The target is a HIT family protein from Archaea; the sequence shown may be one domain of it. The binder is a minibinder of 68 residues.

Target sequence: MKECVFCKIADKKLQASIVYEDKDFIAILDGNPNTEGQTLVLTKKHYSSYVFNLPEEVYTRLLLVSKKVAKILEKGLKVKRVAMVFEGQGVDHIHTKLYPMHKINDKKFGELSGGVYFEKYPGYITTLVGHPIDQKNKDKILKKILKNNDLK

Starting binder sequence: GEETVEEFISSFRAYFKANTGGSKLPTKDAVKLMKEHIEILKERYGLTYTEDELEKMLDRVLLEFVRV

Computed backbone of the complex, before any changes:
């Protein structure tokens, strides 16, 4: 708590630009946005930042509040879509990242930037396309996943 | 005071850029760099900070230098 910036914001010890707030959640503008209106949805109570370790009730409620905040952004910024990401490696307090998708139909998408492939997490994620993978290698990966879960 | 906190943050920006190239860090790493810089300033210039100044400096570091 004492070194957690999001706890300090939830406790009102640090100021933030609040998009939405209720008893258990607060949504704030990102201080370093890569697009207009980039928003963080936080729990007020401290939970670690890996979304899939949340208690089921908190997980469900965070998703529902994040959807509500996304709708606020859609209407307020006049965008048709918002992307939602849980990644959160820098601050160990759970947060949703919301990215308004501005002017989707107004400009050409750039060329596919070529393949990106990460053998290890590079400090960020991207939705840019990777390289094609053949069926033999897909089958190997699938088998590994299923075997380690005692699935067929 | 506030001037002391601003002087610290101004010098810490240069220190941070020199150590990270300007890339924001996880909380623990950013706080570690802040503490290192405080020790450097104490050793070189005899600078010390009150508890209130340290708290304000920490708040500023958490807002400005931490990756979310």
């Amino acid at each position: 708590m004492k070194e957690c910036v999001f706890c300090k914001i939830a406790d009102k010890k640090l100021q933030a630009s609040i998009v939405y707030e209720d008893k258990d959640f607060i949504a704030i503008l990102d201080g370093n946005p890569n697009t207009e209106g980039q928003t963080l949805v936080l729990t007020k109570k401290h939970y670690s930042s890996y979304v899939f370790n949340l208690p089921e009730e908190v997980y469900t409620r965070l998703l529902l509040v994040s959807k509500k905040v996304a709708k606020i952004l859609e209407k307020g910024l006049k965008v048709k879509r918002v992307a939602m990401v849980f990644e959160g490696q820098g601050v160990d307090h759970i947060h949703t990242k919301l990215y308004p998708m501005h002017k989707i139909n107004d400009k050409k998408f750039g060329e596919l930037s070529g393949g990106v492939y990460f053998e290890k997490y590079p400090g960020y994620i991207t939705t840019l396309v990777g390289h094609p993978i053949d069926q033999k290698n897909k089958d190997k990966i699938l088998k590994k996943i299923l075997k380690n879960n005692d699935l067929k | 005071g506030e001037e002391t906190v601003e002087e610290f943050i101004s010098s810490f920006r240069a220190y941070f850029k020199a150590n990270t190239g300007g890339s924001k860090l996880p909380t623990k790493d950013a706080v570690k760099l802040m503490k290192e810089h405080i020790e450097i300033l104490k050793e070189r210039y005899g600078l010390t900070y009150t508890e209130d100044e340290l708290e304000k400096m920490l708040d500023r570091v958490l807002l400005e230098f931490v990756r979310v």

Every structure and every verdict on binding below is inferred by computation, and none has been measured.

Here is the takeaway for the first candidate, which carries the mutations K24D and L58I: binding is predicted to deteriorate by a wide margin, and the starting design remains the current lead. K24 lies in the binder loop that precedes helix 2, where it hydrogen-bonds to the target's N32 and rests against it. L58, on helix 3, makes only glancing contact with the target's K2 and E3. K24D replaces a long, positively charged side chain with a short, negative one, whereas L58I exchanges one greasy side chain for another of similar size. The model does not settle on a reliable placement for either new residue, so the contacts cannot show which mutation is responsible.

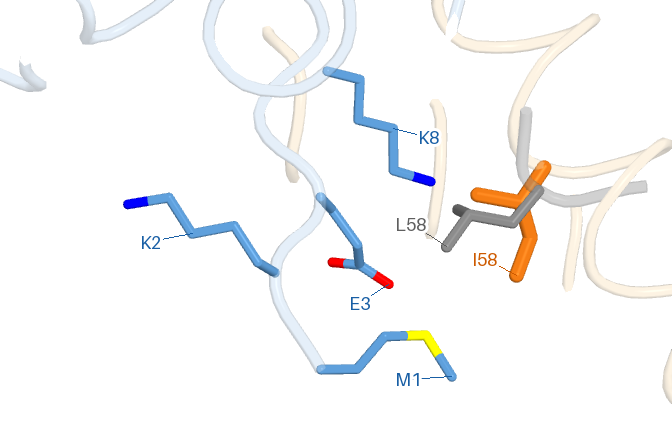
Close-up of L58I, with the old side chain in gray, the new one in orange and the target's M1, K2, E3 and K8 in blue. In every panel, a dashed line is a polar contact in that particular model; the text follows the consensus of the predictions, so the two can differ.

The next candidate tests D59N alone. Affinity for the target is predicted to be maintained, at about the level of the current lead, which stays in place. D59 sits on helix 3 of the binder, where it forms a salt bridge with the target's K8 and packs against L14. N59 keeps both neighbors but holds K8 through a hydrogen bond instead. Elsewhere, the binder's V68 exchanges its contact with the target's V91 for one with H95. A plausible reading is that asparagine, although uncharged, is polar enough to go on satisfying the lysine.

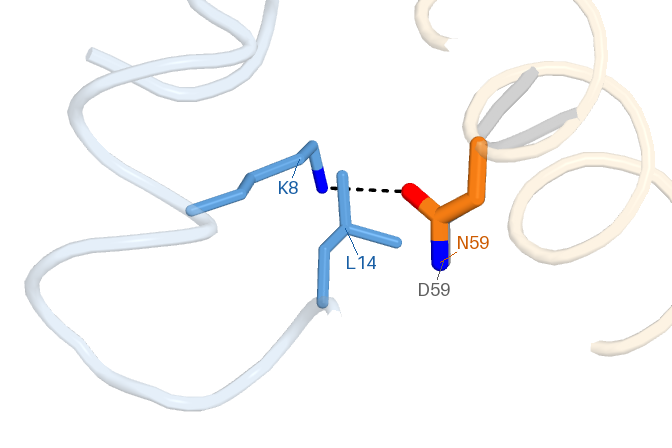
Close-up of D59N beside the target's K8 and L14.

Should T27N and L58M be made together, recognition of the target is predicted to improve, and this candidate becomes the current lead. T27 lies on helix 2, near the target's E3 and G90. Its side chain hydrogen-bonds to the backbone of G90, while its own backbone forms a second hydrogen bond with the backbone of the same residue. N27 keeps the backbone pairing, but its side chain now hydrogen-bonds to the backbone of E3 and V5, and it also packs on V91. On helix 3, M58 turns the glancing touch of L58 into real packing on E3. There are losses too: the binder's L63 gives up L14, and the backbone of V68 gives up its hydrogen bond to K97. The gain may reflect the wider reach of asparagine's polar side chain, but the two mutations arrive together and the credit cannot be divided.

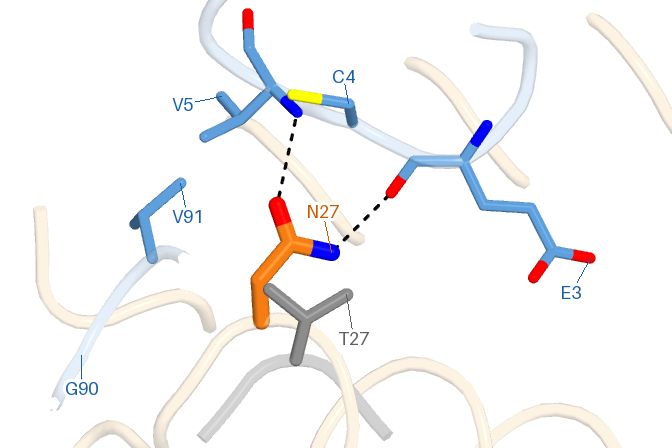
Close-up of T27N with the target's E3, C4, V5, G90 and V91.

Entry for D59W, made on the new lead: the candidate is a predicted regression from the running best, plain in size, and it is not carried forward. D59 again offers a salt bridge to K8 and packing on K8 and L14. W59 packs on E3, K8 and L14, so it touches more of the target, yet it has no polar link to K8. Around it, M58 and L62 of the binder both lose E3, and L62 also loses K8, while N27 and L63 pick up V5. The likely reason is that a bulky aromatic ring cannot replace the charge pairing with a lysine.

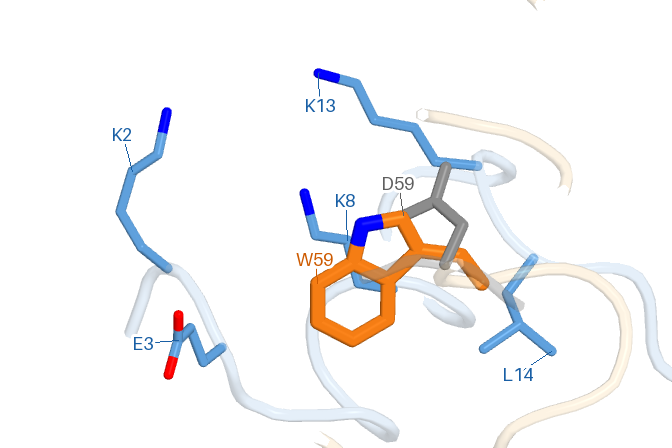
Close-up of D59W with the target's K2, E3, K8, K13 and L14.

Here is the takeaway for D59N, now made in the presence of N27 and M58: binding is predicted to improve, and the candidate becomes the current lead. The local change matches the one seen in the starting design. The salt bridge from D59 to the target's K8 gives way to a hydrogen bond from N59, and packing on K8 and L14 persists. No other contact shifts. The same mutation made no real difference in the earlier background, so its value seems to depend on its surroundings, and the contacts do not explain why.

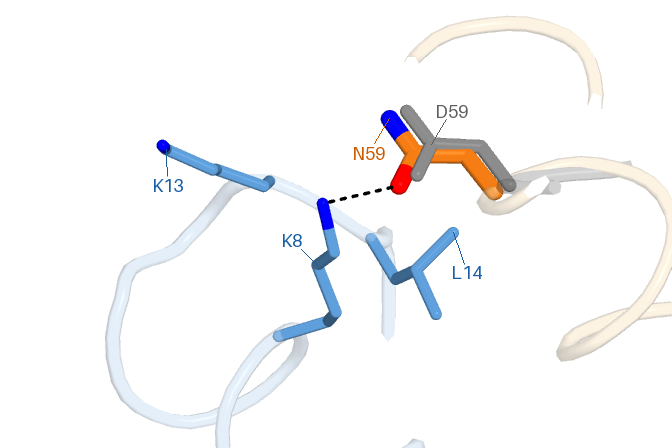
Close-up of D59N in the later background, with the target's K8, K13 and L14.

The candidate with V31A and N59M follows, and its affinity for the target is predicted to worsen greatly; the current lead is unchanged. V31, on helix 2, packs on the target's E3, and the smaller A31 scarcely reaches it. N59 loses its hydrogen bond to K8 when it becomes M59, which packs on K13 and L14 instead. Both mutations therefore remove something, one by shrinking a side chain and the other by dropping a polar group next to a lysine. The size of the loss cannot be assigned to either one alone.

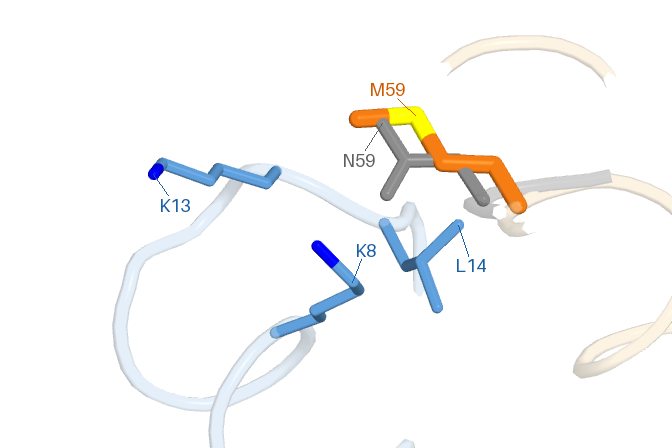
Close-up of N59M with the target's K8, K13 and L14.

Should T4I, N27T and E39K be made together, recognition of the target is predicted to deteriorate severely, and the lead stands. T4 on helix 1 and E39 on helix 2 have no lasting contact with the target, and neither do their replacements. N27T reverses an earlier mutation: the side-chain hydrogen bonds to the backbone of E3 and V5 disappear, as does the packing on V91, and the side-chain bond to the backbone of G90 returns. The backbone pairing with G90 survives throughout. Elsewhere, the binder's E55 loses a salt bridge with K8, while L63 regains L14. Losing the asparagine's polar contacts probably contributes, though T4I and E39K could also do harm in ways that contacts do not reveal.

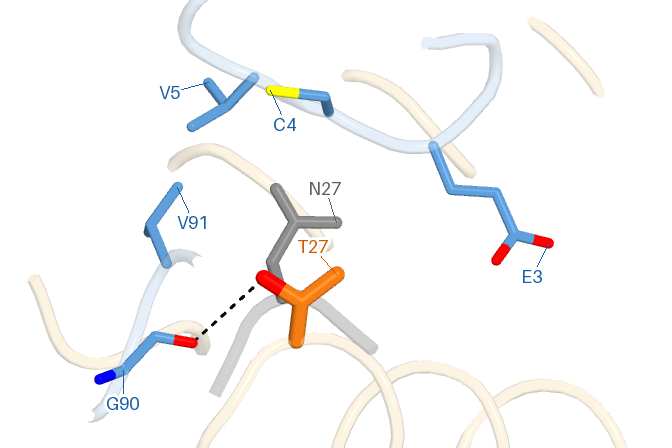
Close-up of N27T with the target's E3, C4, V5, G90 and V91.

Entry for N27D with N59V: against the target, this candidate is a predicted regression from the running best, and a large one. In the lead, N27 bonds to the backbone of E3 and V5, and N59 bonds to K8. The model finds no dependable position for D27 or V59, so nothing can be read from new contacts. One possible factor is that N27D places a negative charge close to the target's negatively charged E3, while N59V removes the polar group facing K8. The lead is kept.

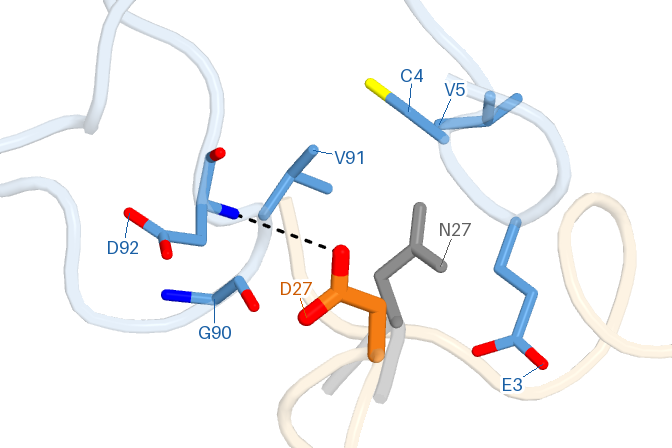
Close-up of N27D with the target's E3, C4, V5, G90, V91 and D92.

Here is the takeaway for Y45K, L63V and V68Y, taken together: binding is predicted to improve, and this candidate becomes the current lead. Position 45, on helix 2, has no lasting contact with the target before or after the change. On helix 3, L63 only grazes L14, whereas the smaller V63 packs on it. In the loop after helix 3, V68 packs on F6 and L40; Y68 keeps both and adds V5. Three other helix 3 residues, L54, E55 and M58, now pack on the target's M1. An aromatic ring suits a greasy patch of this kind, which may account for part of the gain, but the three mutations are not separated here.

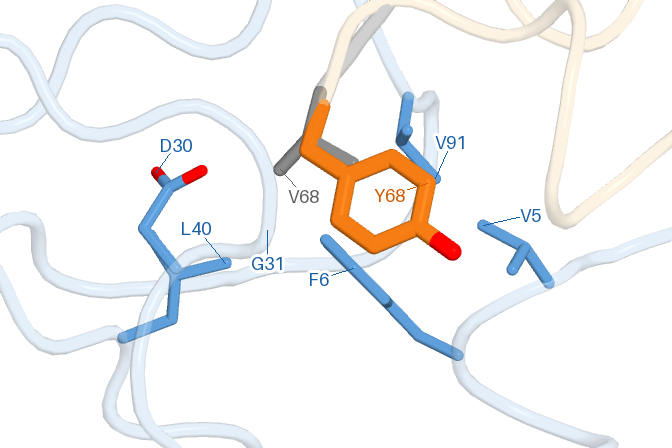
Close-up of V68Y with the target's V5, F6, D30, G31, L40 and V91.

The next candidate combines K24S, N27Y and E55D. Its affinity for the target is predicted to worsen greatly, and the lead is retained. Each mutation falls on a residue with a polar role: K24 hydrogen-bonds to N32, N27 to the backbone of E3 and V5, and E55 forms a salt bridge with K8 while packing on M1. None of the three replacements has a reliably modelled position. N27Y puts a large ring where a compact polar side chain had been, which may be hard to accommodate, but the share of each mutation is unknown.

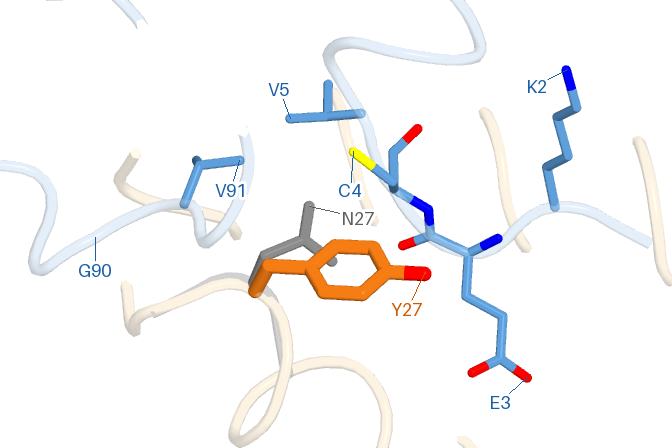
Close-up of N27Y, the variant laid onto the earlier design's pose, with the target's K2, E3, C4, V5, G90 and V91.

Should K24L, N59D and Y68V be made together, recognition of the target is predicted to continue essentially unaltered, and the current lead stays. L24 barely touches N32 and loses the hydrogen bond that K24 made. D59 restores the salt bridge with K8 and still packs on L14. V68 gives up V5 but keeps F6 and L40, and its backbone hydrogen-bonds to K97. L54 also loses M1. These gains and losses may roughly offset one another, and an even result for the set does not prove that each mutation is neutral.

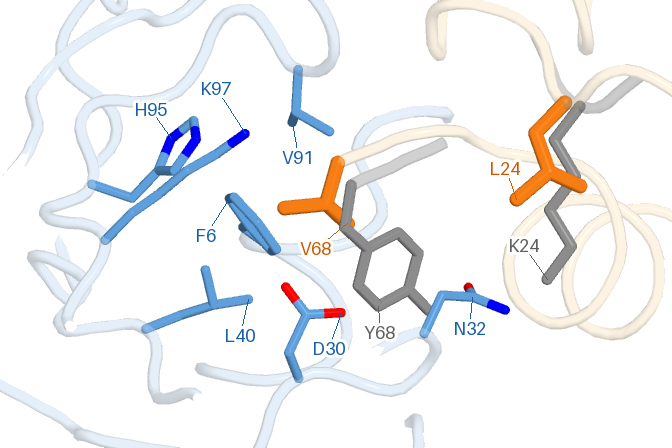
Close-up of Y68V and K24L with the target's F6, D30, N32, L40, V91, H95 and K97.

Entry for P26A, a single mutation: the candidate shows no predicted change from the running best, and the lead is not replaced. P26 sits in the loop leading into helix 2 and packs on the target's G90. A26, though smaller, still packs there, and no other contact moves. The contact with G90 apparently asks for little more than a small, nonpolar side chain.

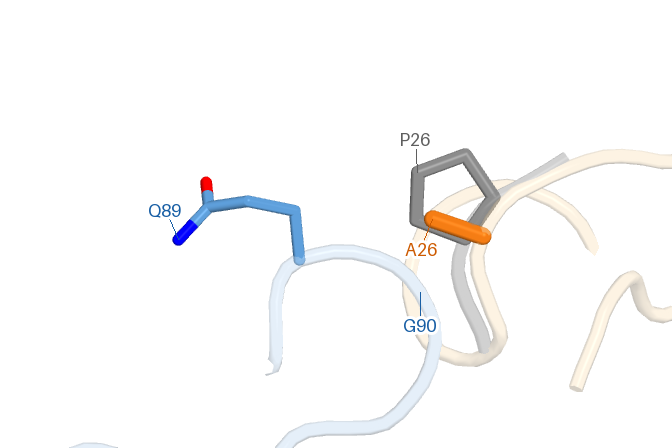
Close-up of P26A with the target's Q89 and G90.

Here is the takeaway for K24L, N27T and Y68V: binding is predicted to deteriorate, to a plain degree, and the current lead remains. L24 packs on N32 without the hydrogen bond. T27 packs on E3 and keeps the backbone pairing with G90, but makes no side-chain hydrogen bond to the target. V68 loses V5, gains V91, and forms a backbone hydrogen bond to H95. L54 and E55 leave M1, and E55 also loses its salt bridge with K8. K24L and Y68V were also present in the earlier candidate that held level, which points toward N27T as the costly change, although that candidate carried N59D as well.

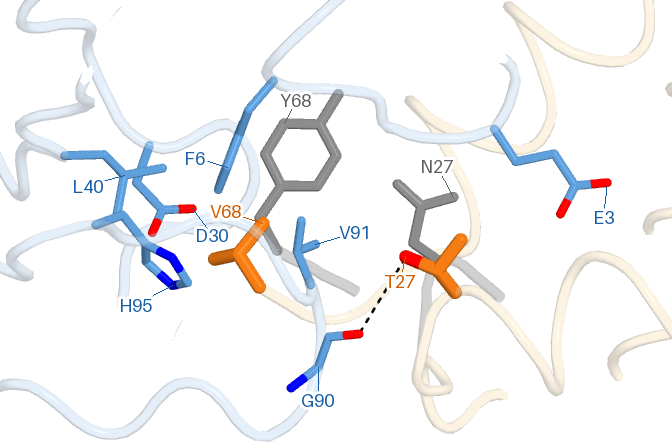
Close-up of Y68V and N27T with the target's E3, F6, D30, L40, G90, V91 and H95.

V31N is tried next, on its own. The candidate's affinity for the target is predicted to worsen, and the lead is unchanged. V31 packs on E3, whereas the side chain of N31 hydrogen-bonds to the backbone of E3. Despite this new bond, L54, E55 and M58 all lose their packing on M1, while L62 gains L14. The likely lesson is that a polar side chain does not make up for the greasy contact of valine here.

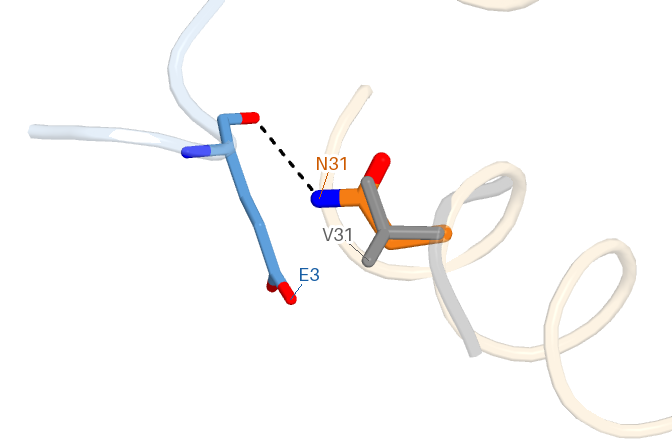
Close-up of V31N with the target's E3.

Should N27T, V66I and Y68V be made together, recognition of the target is predicted to deteriorate severely, so the lead is kept. T27 again exchanges the side-chain bonds to the backbone of E3 and V5 for one to the backbone of G90, and loses V91. V66, in the loop after helix 3, only brushes V5, N32 and V91; I66 brushes V91 alone. V68 loses V5 but gains a backbone hydrogen bond to K97. V31 also loses E3, and L54 and E55 lose M1. The loss of asparagine's polar contacts is again a reasonable suspect, but not an isolated one.

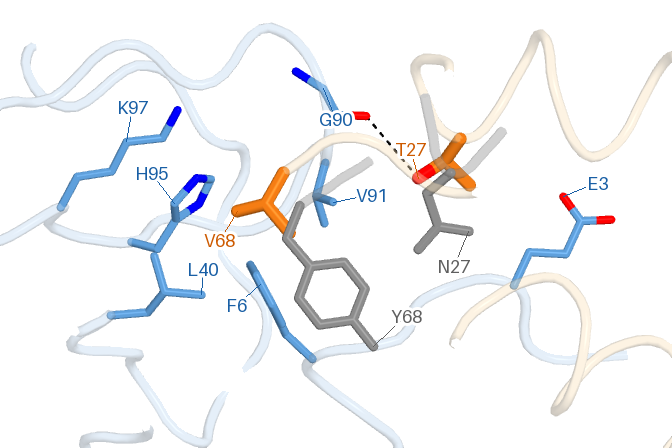
Close-up of Y68V and N27T with the target's E3, F6, L40, G90, V91, H95 and K97.

Entry for E55L with R67L: against the target, the candidate is a predicted regression from the running best, and the lead stands. E55 packs on M1 and forms a salt bridge with K8; L55 barely touches K8. R67, in the final loop, only skims G90 and V91, and L67 does the same. L54 and M58 also lose M1. Since contacts at position 67 hardly change, the missing negative charge opposite K8 is the likelier cause.

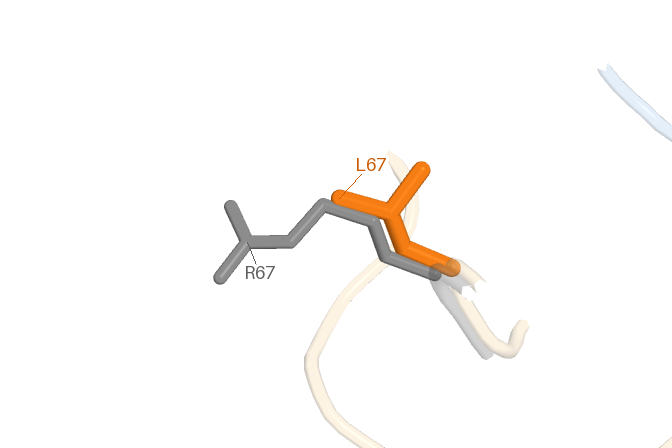
Close-up of R67L, with no target residue close enough to be drawn.

Here is the takeaway for K24E, P26Y and L62F: binding is predicted to deteriorate by a wide margin, and the lead is unchanged. E24 has no lasting contact with the target, so the link to N32 is gone. Y26 packs on Q89 as well as G90, and F62 adds L14 to the E3, V5 and K8 already covered by L62. M58 gains K8 and R67 gains N32, while V63 loses L14. More packing evidently does not ensure a better prediction, and the contacts do not single out a culprit.

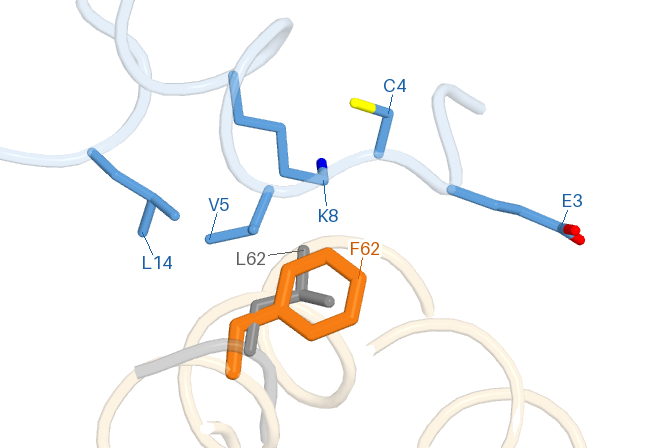
Close-up of L62F with the target's E3, C4, V5, K8 and L14.

The candidate with L54V, E55W and L62V changes three helix 3 residues at once. Its affinity for the target is predicted to worsen greatly, and the lead is retained. L54 packs on M1, E55 packs on M1 and pairs with K8, and L62 packs on E3, V5 and K8. No replacement is placed with confidence. E55W removes a negative charge facing a lysine, and the two valines are shorter than the leucines they replace, but the blame remains shared.

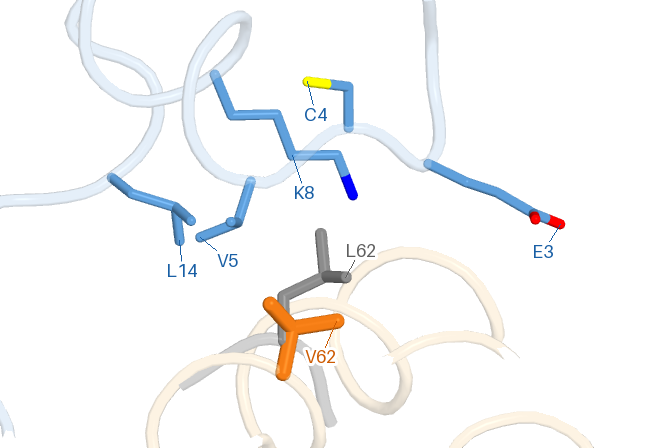
Close-up of L62V with the target's E3, C4, V5, K8 and L14.

The best design overall is therefore the candidate that introduced Y45K, L63V and V68Y on top of T27N, L58M and D59N. It is predicted to bind far better than the starting design.

Final binder sequence: GEETVEEFISSFRAYFKANTGGSKLPNKDAVKLMKEHIEILKERKGLTYTEDELEKMMNRVLVEFVRY

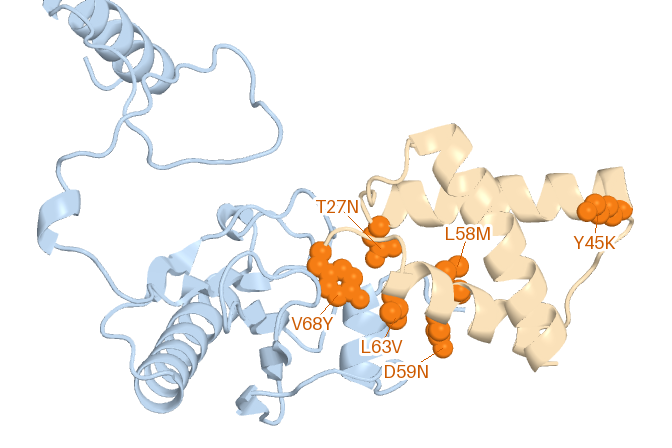
The whole final complex, with the target in pale blue, the binder in pale orange and the side chains that differ from the start as orange spheres.

Taken together, the predictions favor a binder that meets this target with two helices and their flanking loops, each position matched to its neighbor. On helix 2, position 27 favors asparagine, whose side chain reaches the backbone of the target's E3 and V5; threonine, aspartate and tyrosine all appear in weaker candidates, though always with other mutations. Position 31 favors valine against E3, since asparagine alone is worse and alanine appears in a poor pair. On helix 3, position 59 needs a polar partner for K8. Asparagine or aspartate serves, with asparagine ahead in one background, while tryptophan alone is worse and methionine and valine occur only in failing combinations. Position 55 favors glutamate, which pairs with K8, and position 62 favors leucine over E3, V5 and K8, both with the caution that their replacements were never tested singly. M58 and V63 belong to improved sets, but their own shares are unknown.

In the loops, a small nonpolar residue at position 26 is enough for G90. Lysine at position 24 bonds to N32, yet leucine can stand in its place in a candidate that holds level, so its importance is uncertain. Position 68 wants a greasy or aromatic side chain against F6 and L40; tyrosine also reaches V5, but its advantage over valine is not isolated. What the predictions most clearly advise against is giving up the polar partner of K8 at position 59 for bulk, or the greasy contact with E3 at position 31 for a polar one.